# Mutations in a minibinder against a BolA family protein

The target is a BolA family transcriptional regulator from Alphaproteobacteria.

Target sequence: MDESTIYKKLYHCFKPSILKIENESHLHKNHPQSPKSGNSHFSIVIKSETFHGLSRLDSQRKIYAALNEELKGELHALRIKILY

Starting binder sequence: QNEPDAQLIVRIILRDGREYFAFLDLQGKTVTAELYDANSKFVMKATATKKTQREAAFEVAKQFYERIAEGYSEKEIEREARALADRIIDAAQ

The predicted pose of the binder on its target:
Amino acid sequence: MDESTIYKKLYHCFKPSILKIENESHLHKNHPQSPKSGNSHFSIVIKSETFHGLSRLDSQRKIYAALNEELKGELHALRIKILY
Amino acid sequence: QNEPDAQLIVRIILRDGREYFAFLDLQGKTVTAELYDANSKFVMKATATKKTQREAAFEVAKQFYERIAEGYSEKEIEREARALADRIIDAAQ
């Protein structure tokens, strides 16, 4: 899974006005349980009308559903910031 | 250095290979989370407010392991929950 795949799926699912994705895998080298791949940790900043009126947890579930296959791969953690 | 608000999805793998995903919402010293299995089926929700965000994450993590970690001793659950809390706090920064 890579940053480009995440971007495309989130863009198509949510048509966001703001979408920023960062690979943060390098920041977790101090954890012995961390995967050794360069695609273990990502952060997302996203603003979309589709999140209007949703709780933060409900919004996370929609993001998870869009990235379901990617999250089952090598991804270890996803940090999310939703801008309402 | 401090306790930022954060939203996280964190993968949990048990020693027997079963996988879960935790959806976490960290707001100050309150951690609210929902746990899903590998088939995207809801397992449980937990919330905790403690003196530190790390302690709140530990309490939520402990409740998750108590639910899903069949065969783990109390000490093993506490050790794994502590490790998960550390991962949560690190990922939130």

Nothing here has been measured at the bench: all structures and effects on binding are computed predictions.

## F21H

Is F21H, in the binder's second strand, likely to make it stickier toward the target?

No, predicted binding is about unchanged, and the starting design remains the reference, the best design so far. Histidine keeps a flat ring while adding polarity. Neither version can be placed reliably on the target, so their contacts are unknown.

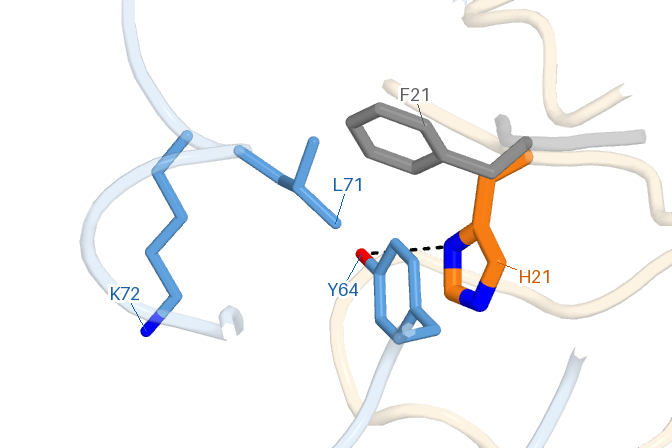
F21H is shown with the old side chain in gray, the new one in orange, and target residues Y64, L71 and K72 in blue. In every panel, a dashed line is a polar contact in that particular model; only those that persist from model to model count as bonds in the text.

## E34W

Is binding lost with E34W, in the third strand?

Yes, predicted binding declines, and the binder keeps E34. A negative charge gives way to a bulky aromatic ring, but without a trustworthy model of either complex, the effects of charge and size cannot be separated.

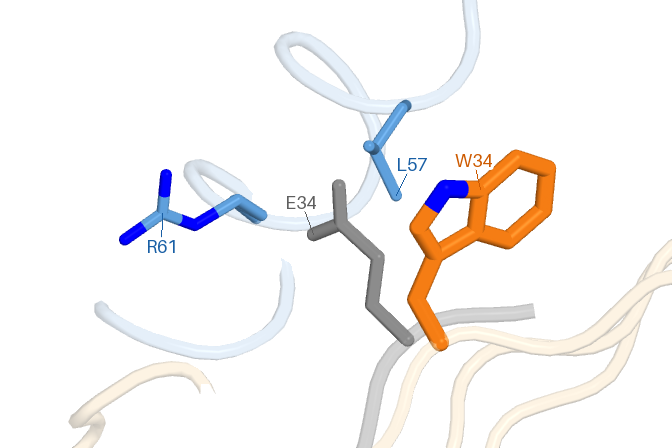
E34W is shown with target residues L57 and R61.

## F21G, D25L and Q27W

Is it correct to say that a mutant with F21G, D25L and Q27W outperforms the reference?

No, it is predicted to underperform and is set aside. The second strand loses a ring to flexible glycine and trades two polar side chains for hydrophobic ones. Glycine often destabilizes strands, though any of the three mutations could be responsible.

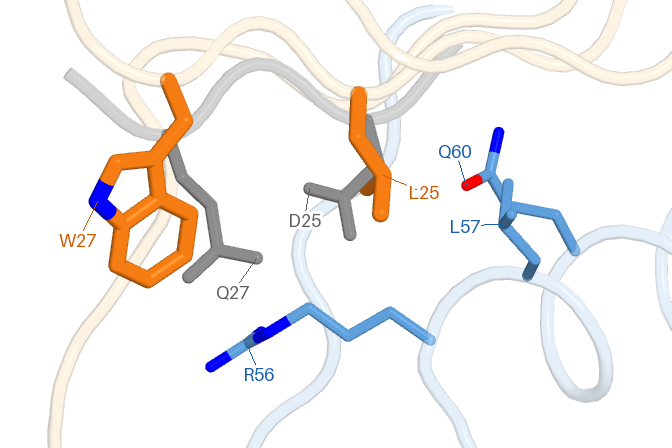
D25L and Q27W appear with target residues R56, L57 and Q60.

## L8F

With L8F in its first strand, would the binder hold the target more firmly?

No, less firmly in the prediction, so L8 stays. Phenylalanine is also hydrophobic but larger and more rigid, which suggests that a greasy side chain alone is not enough here. How the binder sits on the target remains uncertain.

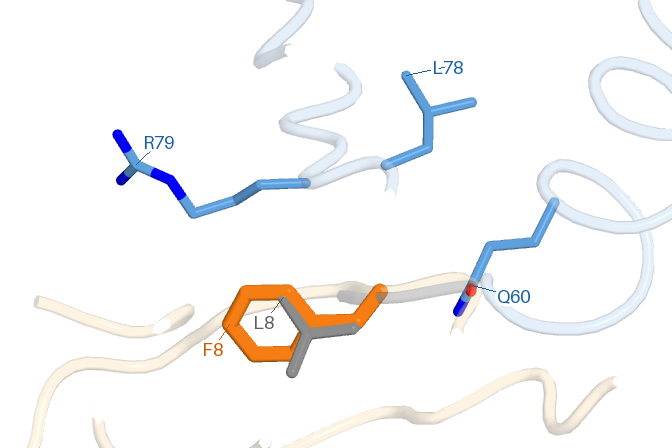
L8F is drawn with target residues Q60, L78 and R79.

## L8N, I9E and E34Y

Are L8N, I9E and E34Y together likely to make the binder stickier?

No, it is expected to be less sticky, and none is kept. Two hydrophobic residues in the first strand turn polar or charged, while the third strand gains a ring. Asparagine and glutamate generally favor strands less than the residues they replace, but no dependable contacts identify the cause.

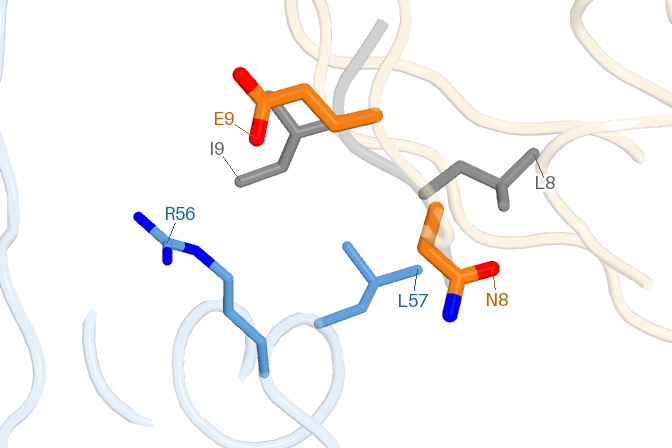
I9E and L8N appear with target residues R56 and L57, with the old binder laid onto the new pose.

## K45Y

Does K45Y, in the fourth strand, cost any binding?

No, modelled binding is roughly preserved, and the reference stands. A flexible, positively charged side chain becomes a neutral aromatic one, and the binder still has no well-defined position on the target.

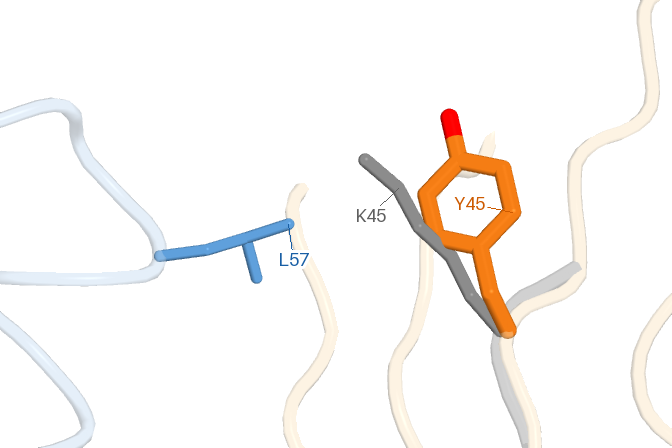
K45Y is shown with target residue L57.

## F23W

Is it fair to say that F23W, in the second strand, outperforms the reference?

No, predicted performance is on par, so F23 stays. Tryptophan offers a broader ring and a hydrogen-bond donor, yet these do not settle how the two proteins meet.

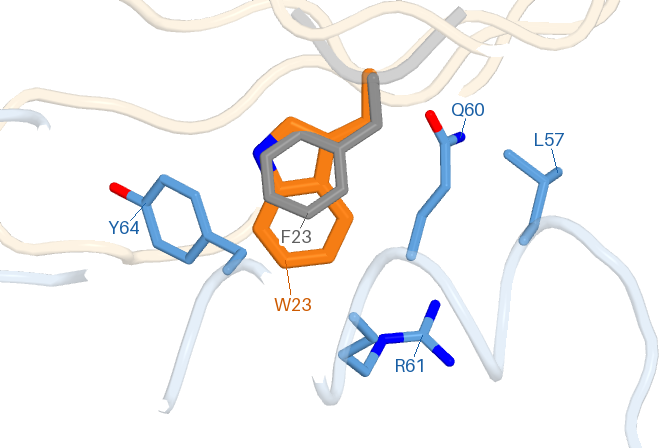
F23W appears with target residues L57, Q60, R61 and Y64.

## R11I

If the first strand carried R11I, would the binder hold on more firmly?

No, its computed hold is weaker, and R11 is retained. Isoleucine suits strands but lacks arginine's reach, charge and hydrogen-bond donors. Both complexes are too uncertain to show which loss matters.

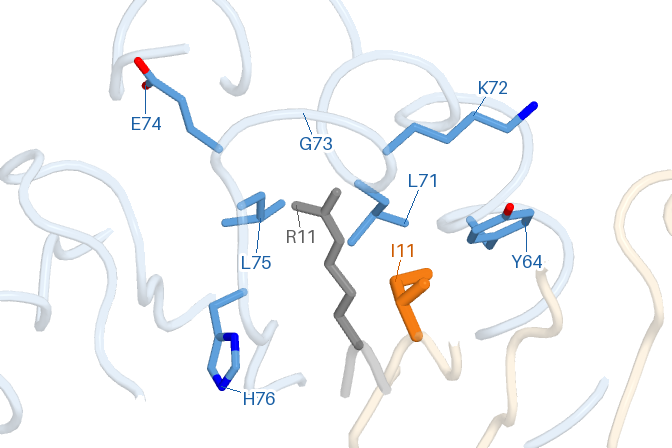
R11I is drawn with target Y64 and the target stretch from L71 to H76.

## L8R

Is L8R likely to make the binder stickier?

No, it is predicted to be less sticky, and the mutation is dropped. Arginine puts a charge at this hydrophobic first-strand position. Since phenylalanine also fares worse, leucine's particular size and shape may matter, although there are no reliable contacts to confirm it.

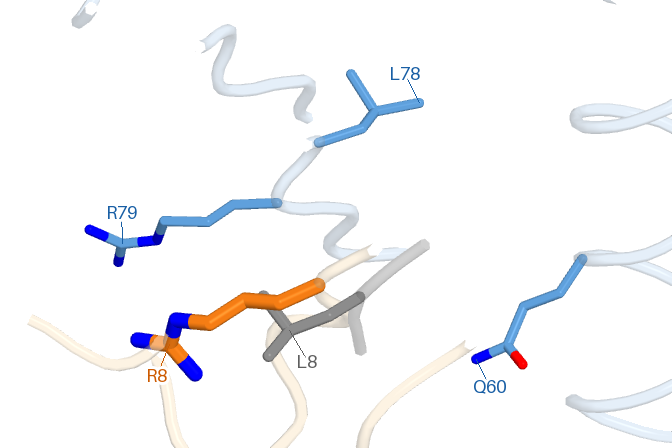
L8R is shown with target residues Q60, L78 and R79.

## Q7F

Is binding lost with Q7F, also in the first strand?

Yes, computed binding declines, so Q7 remains. Glutamine's amide can donate and accept hydrogen bonds, whereas phenylalanine has no polar group. That may be the cost, but neither version docks convincingly enough to tell.

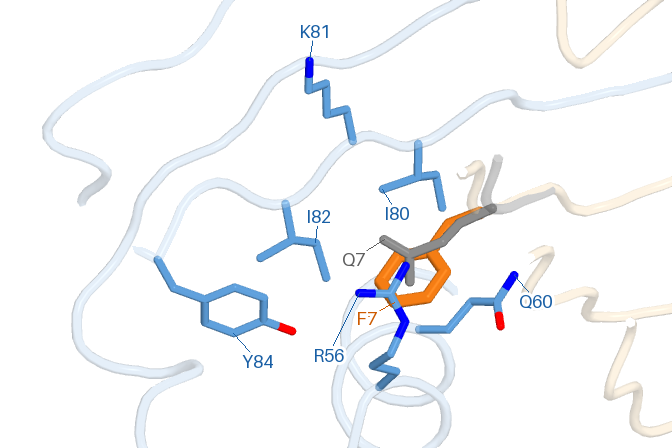
Q7F appears with target residues including R56, Q60, I80 and I82.

## F23Y, L24F and A92K

Is it correct that combining F23Y, L24F and A92K beats the reference?

No, the prediction puts them level, and the reference is unchanged. The second strand gains a hydroxyl and an extra ring, and the second helix a positive charge. The binding arrangement stays unresolved, and the mutations could be individually neutral or could offset one another.

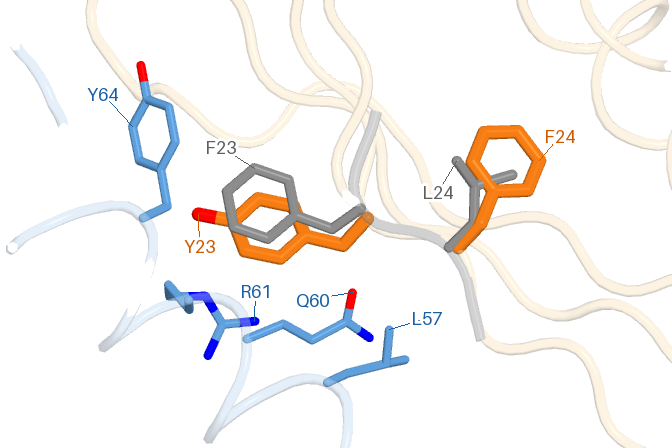
F23Y and L24F are drawn with target residues L57, Q60, R61 and Y64.

## A91L

With A91L in its second helix, would the binder hold the target more firmly?

Yes, far more firmly according to the prediction, and this mutant becomes the reference. The alanine version has no reliable placement, but the leucine version forms a well-defined complex. Binder L91 rests against target H28 and A77, and its backbone hydrogen-bonds to target R79. The longer hydrophobic side chain plausibly fills space that alanine cannot reach, anchoring the helix.

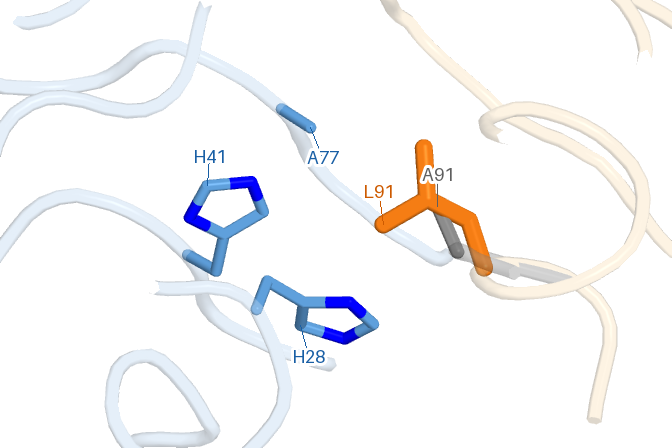
A91L is shown with target residues H28, H41 and A77.

## A38G

Is A38G, in a binder loop, likely to add stickiness?

No, the mutant is predicted to be less sticky, and A38 stays. Both residues make a backbone hydrogen bond to target K72, so the contacts do not explain the decline. Glycine may make the loop more flexible and costlier to hold in place.

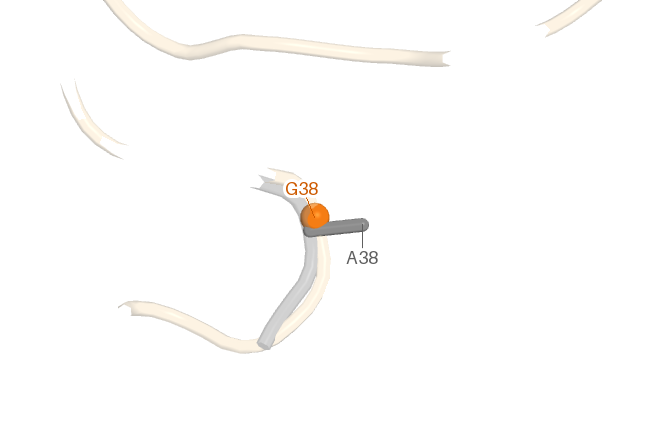
A38G is shown with no target residue close enough to be drawn.

## F21W

Is binding lost with F21W, in the second strand?

No, predicted binding improves, and W21 joins L91 in the reference. Binder F21 lies against target Y64 and L71, whereas W21 lies against Y64 and L75 and also hydrogen-bonds to Y64. A ring that both packs and donates a hydrogen bond may suit this partly polar patch.

Other contacts shift too. Binder D25 now touches target L57, binder R11 loses its bond to the target L71 backbone and its packing against K72, and binder A38 loses its bond to target K72.

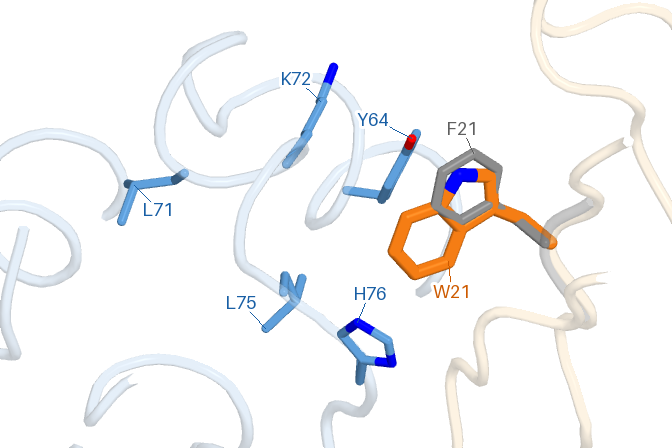
F21W appears with target residues Y64, L71, K72, L75 and H76.

## W21H

Is it accurate to say that W21H outperforms the reference?

No, computed performance is on par, so W21 stays. Histidine keeps the packing and hydrogen bond with target Y64, exchanges target L75 for L71, and bonds to the L71 backbone. Binder I9 trades contact with target Q60 for L71, and binder D25 leaves target L57. Binder R11 moves a hydrogen bond from the target K72 backbone to that of L71, while packing against K72.

A small polar ring apparently serves as well as a large one. F21H may show no benefit in the starting design because that binder lacks a settled interface.

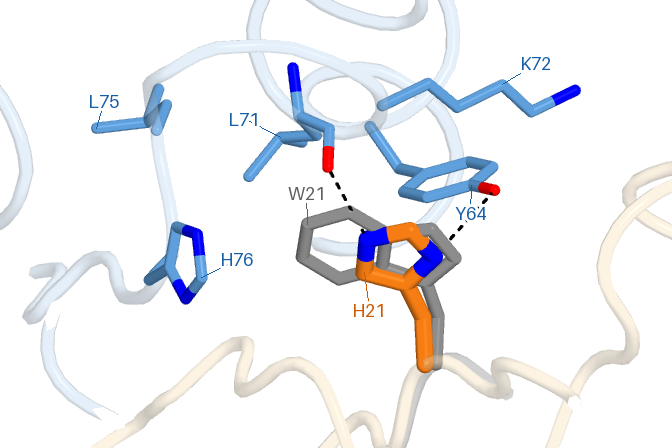
W21H is drawn with target residues Y64, L71, K72, L75 and H76.

## R11I alongside W21 and L91

Would the present reference hold on more firmly with R11I?

No, far less firmly in the model, and R11 is kept. Its side chain hydrogen-bonds to the backbone of target loop residues K72, G73 and L75. Isoleucine preserves the packing and backbone pairing with target H76 but loses those side-chain bonds. Arginine's donors are probably what secure the loop's exposed carbonyls, which is consistent with the earlier R11I result.

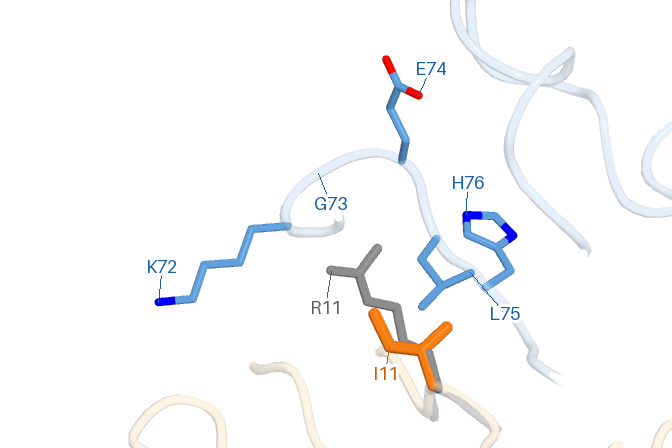
R11I appears with target residues K72 through H76.

## I13T

Is I13T, in the first strand, likely to make the binder stickier?

No, it is expected to be less sticky, so I13 remains. Isoleucine only grazes target H76, and threonine makes no lasting target contact. Meanwhile, binder W21 shifts from target L75 to H76, and binder R11 bonds to the target backbone at L71 instead of K72. So faint a lost contact hardly explains the result; isoleucine may help support neighboring binder residues.

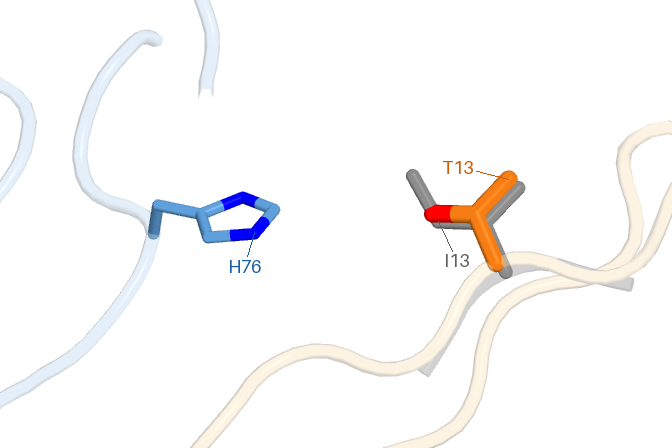
I13T is shown with target residue H76.

## I13W, L24R and R87L

Is binding lost when I13W, L24R and R87L come together?

Yes, predicted binding falls sharply, and all three are discarded. In the reference, binder I13 brushes target H76, the binder L24 backbone bonds to target Q60, and binder R87, in the second helix, leans on target H31. The mutant no longer has a credible position on the target. Crowding from tryptophan, a new charge in the second strand or a lost charge in the helix could each contribute.

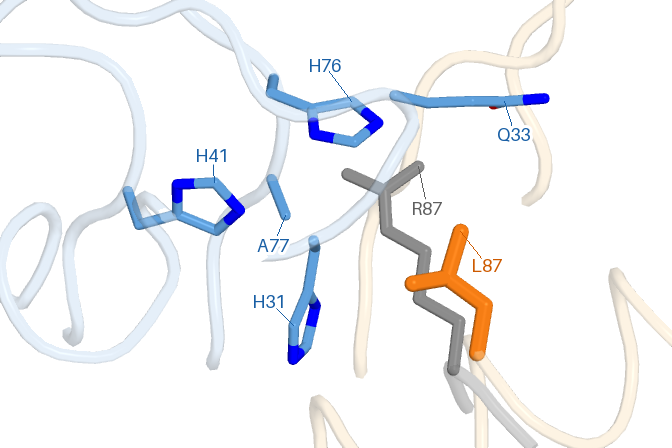
R87L is drawn with target residues H31, Q33, H41, H76 and A77.

## W21H, F23L and R87Y

Is it correct to say that the mutant with W21H, F23L and R87Y outperforms the reference?

Yes, it is predicted to bind better and becomes the reference. Binder Y87 keeps arginine's contact with target H31, adds packing against H76 and hydrogen-bonds to H41. Binder L23 touches target Q60, R61 and Y64, just as phenylalanine does. Binder H21 packs against target Y64 and L71 and bonds to the L71 backbone, giving up tryptophan's bond to Y64 and contact with L75.

Elsewhere, binder I9 gains target L71, binder R11 shifts as it does with W21H alone, and binder D25 loses packing against target R56 and L57. Tyrosine's fit among the histidines is a plausible source of the gain, since W21H alone is neutral, but neither R87Y nor F23L is tested separately.

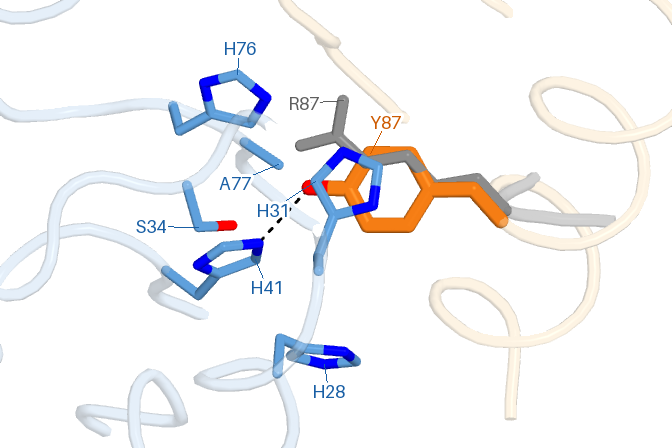
R87Y appears with target residues H28, H31, S34, H41, H76 and A77.

## The design with F21H, F23L, R87Y and A91L

Which design ranks highest overall?

The last mutant does, with a confidently modelled interface and far better predicted binding than the starting design.

Its sequence: QNEPDAQLIVRIILRDGREYHALLDLQGKTVTAELYDANSKFVMKATATKKTQREAAFEVAKQFYERIAEGYSEKEIEREARALADYIIDLAQ

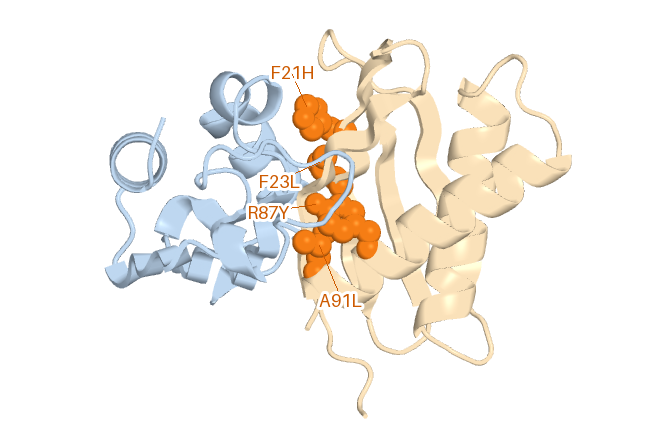
The whole final complex is shown with the target in pale blue, the binder in pale orange, and side chains that differ from the start as orange spheres.

## What does this target want from a binder?

The predictions favor leucine at binder position 91, against target H28 and A77, the largest gain from a single mutation. They also strongly favor arginine at position 11, donating hydrogen bonds to the target backbone between L71 and L75. Position 21 does well with a hydrogen-bonding ring, tryptophan or histidine, beside target Y64. Tyrosine at 87, among the target's histidines, and leucine at 23, against its helix, are supported only in combination.

In the final model, binder Q7, I9 and R11 pair backbone to backbone with target I80, L78 and H76, while binder D25 and E34 form salt bridges with target R56 and R61. The predictions favor keeping that first strand, including polar Q7 and aliphatic L8, I9 and I13, along with both acidic residues, although I9 and D25 are changed only alongside other positions.

They disfavor aromatic replacements at binder positions 7, 8 and 34, arginine at 8, isoleucine at 11, threonine at 13, glycine at 38, and the combination of I13W, L24R and R87L.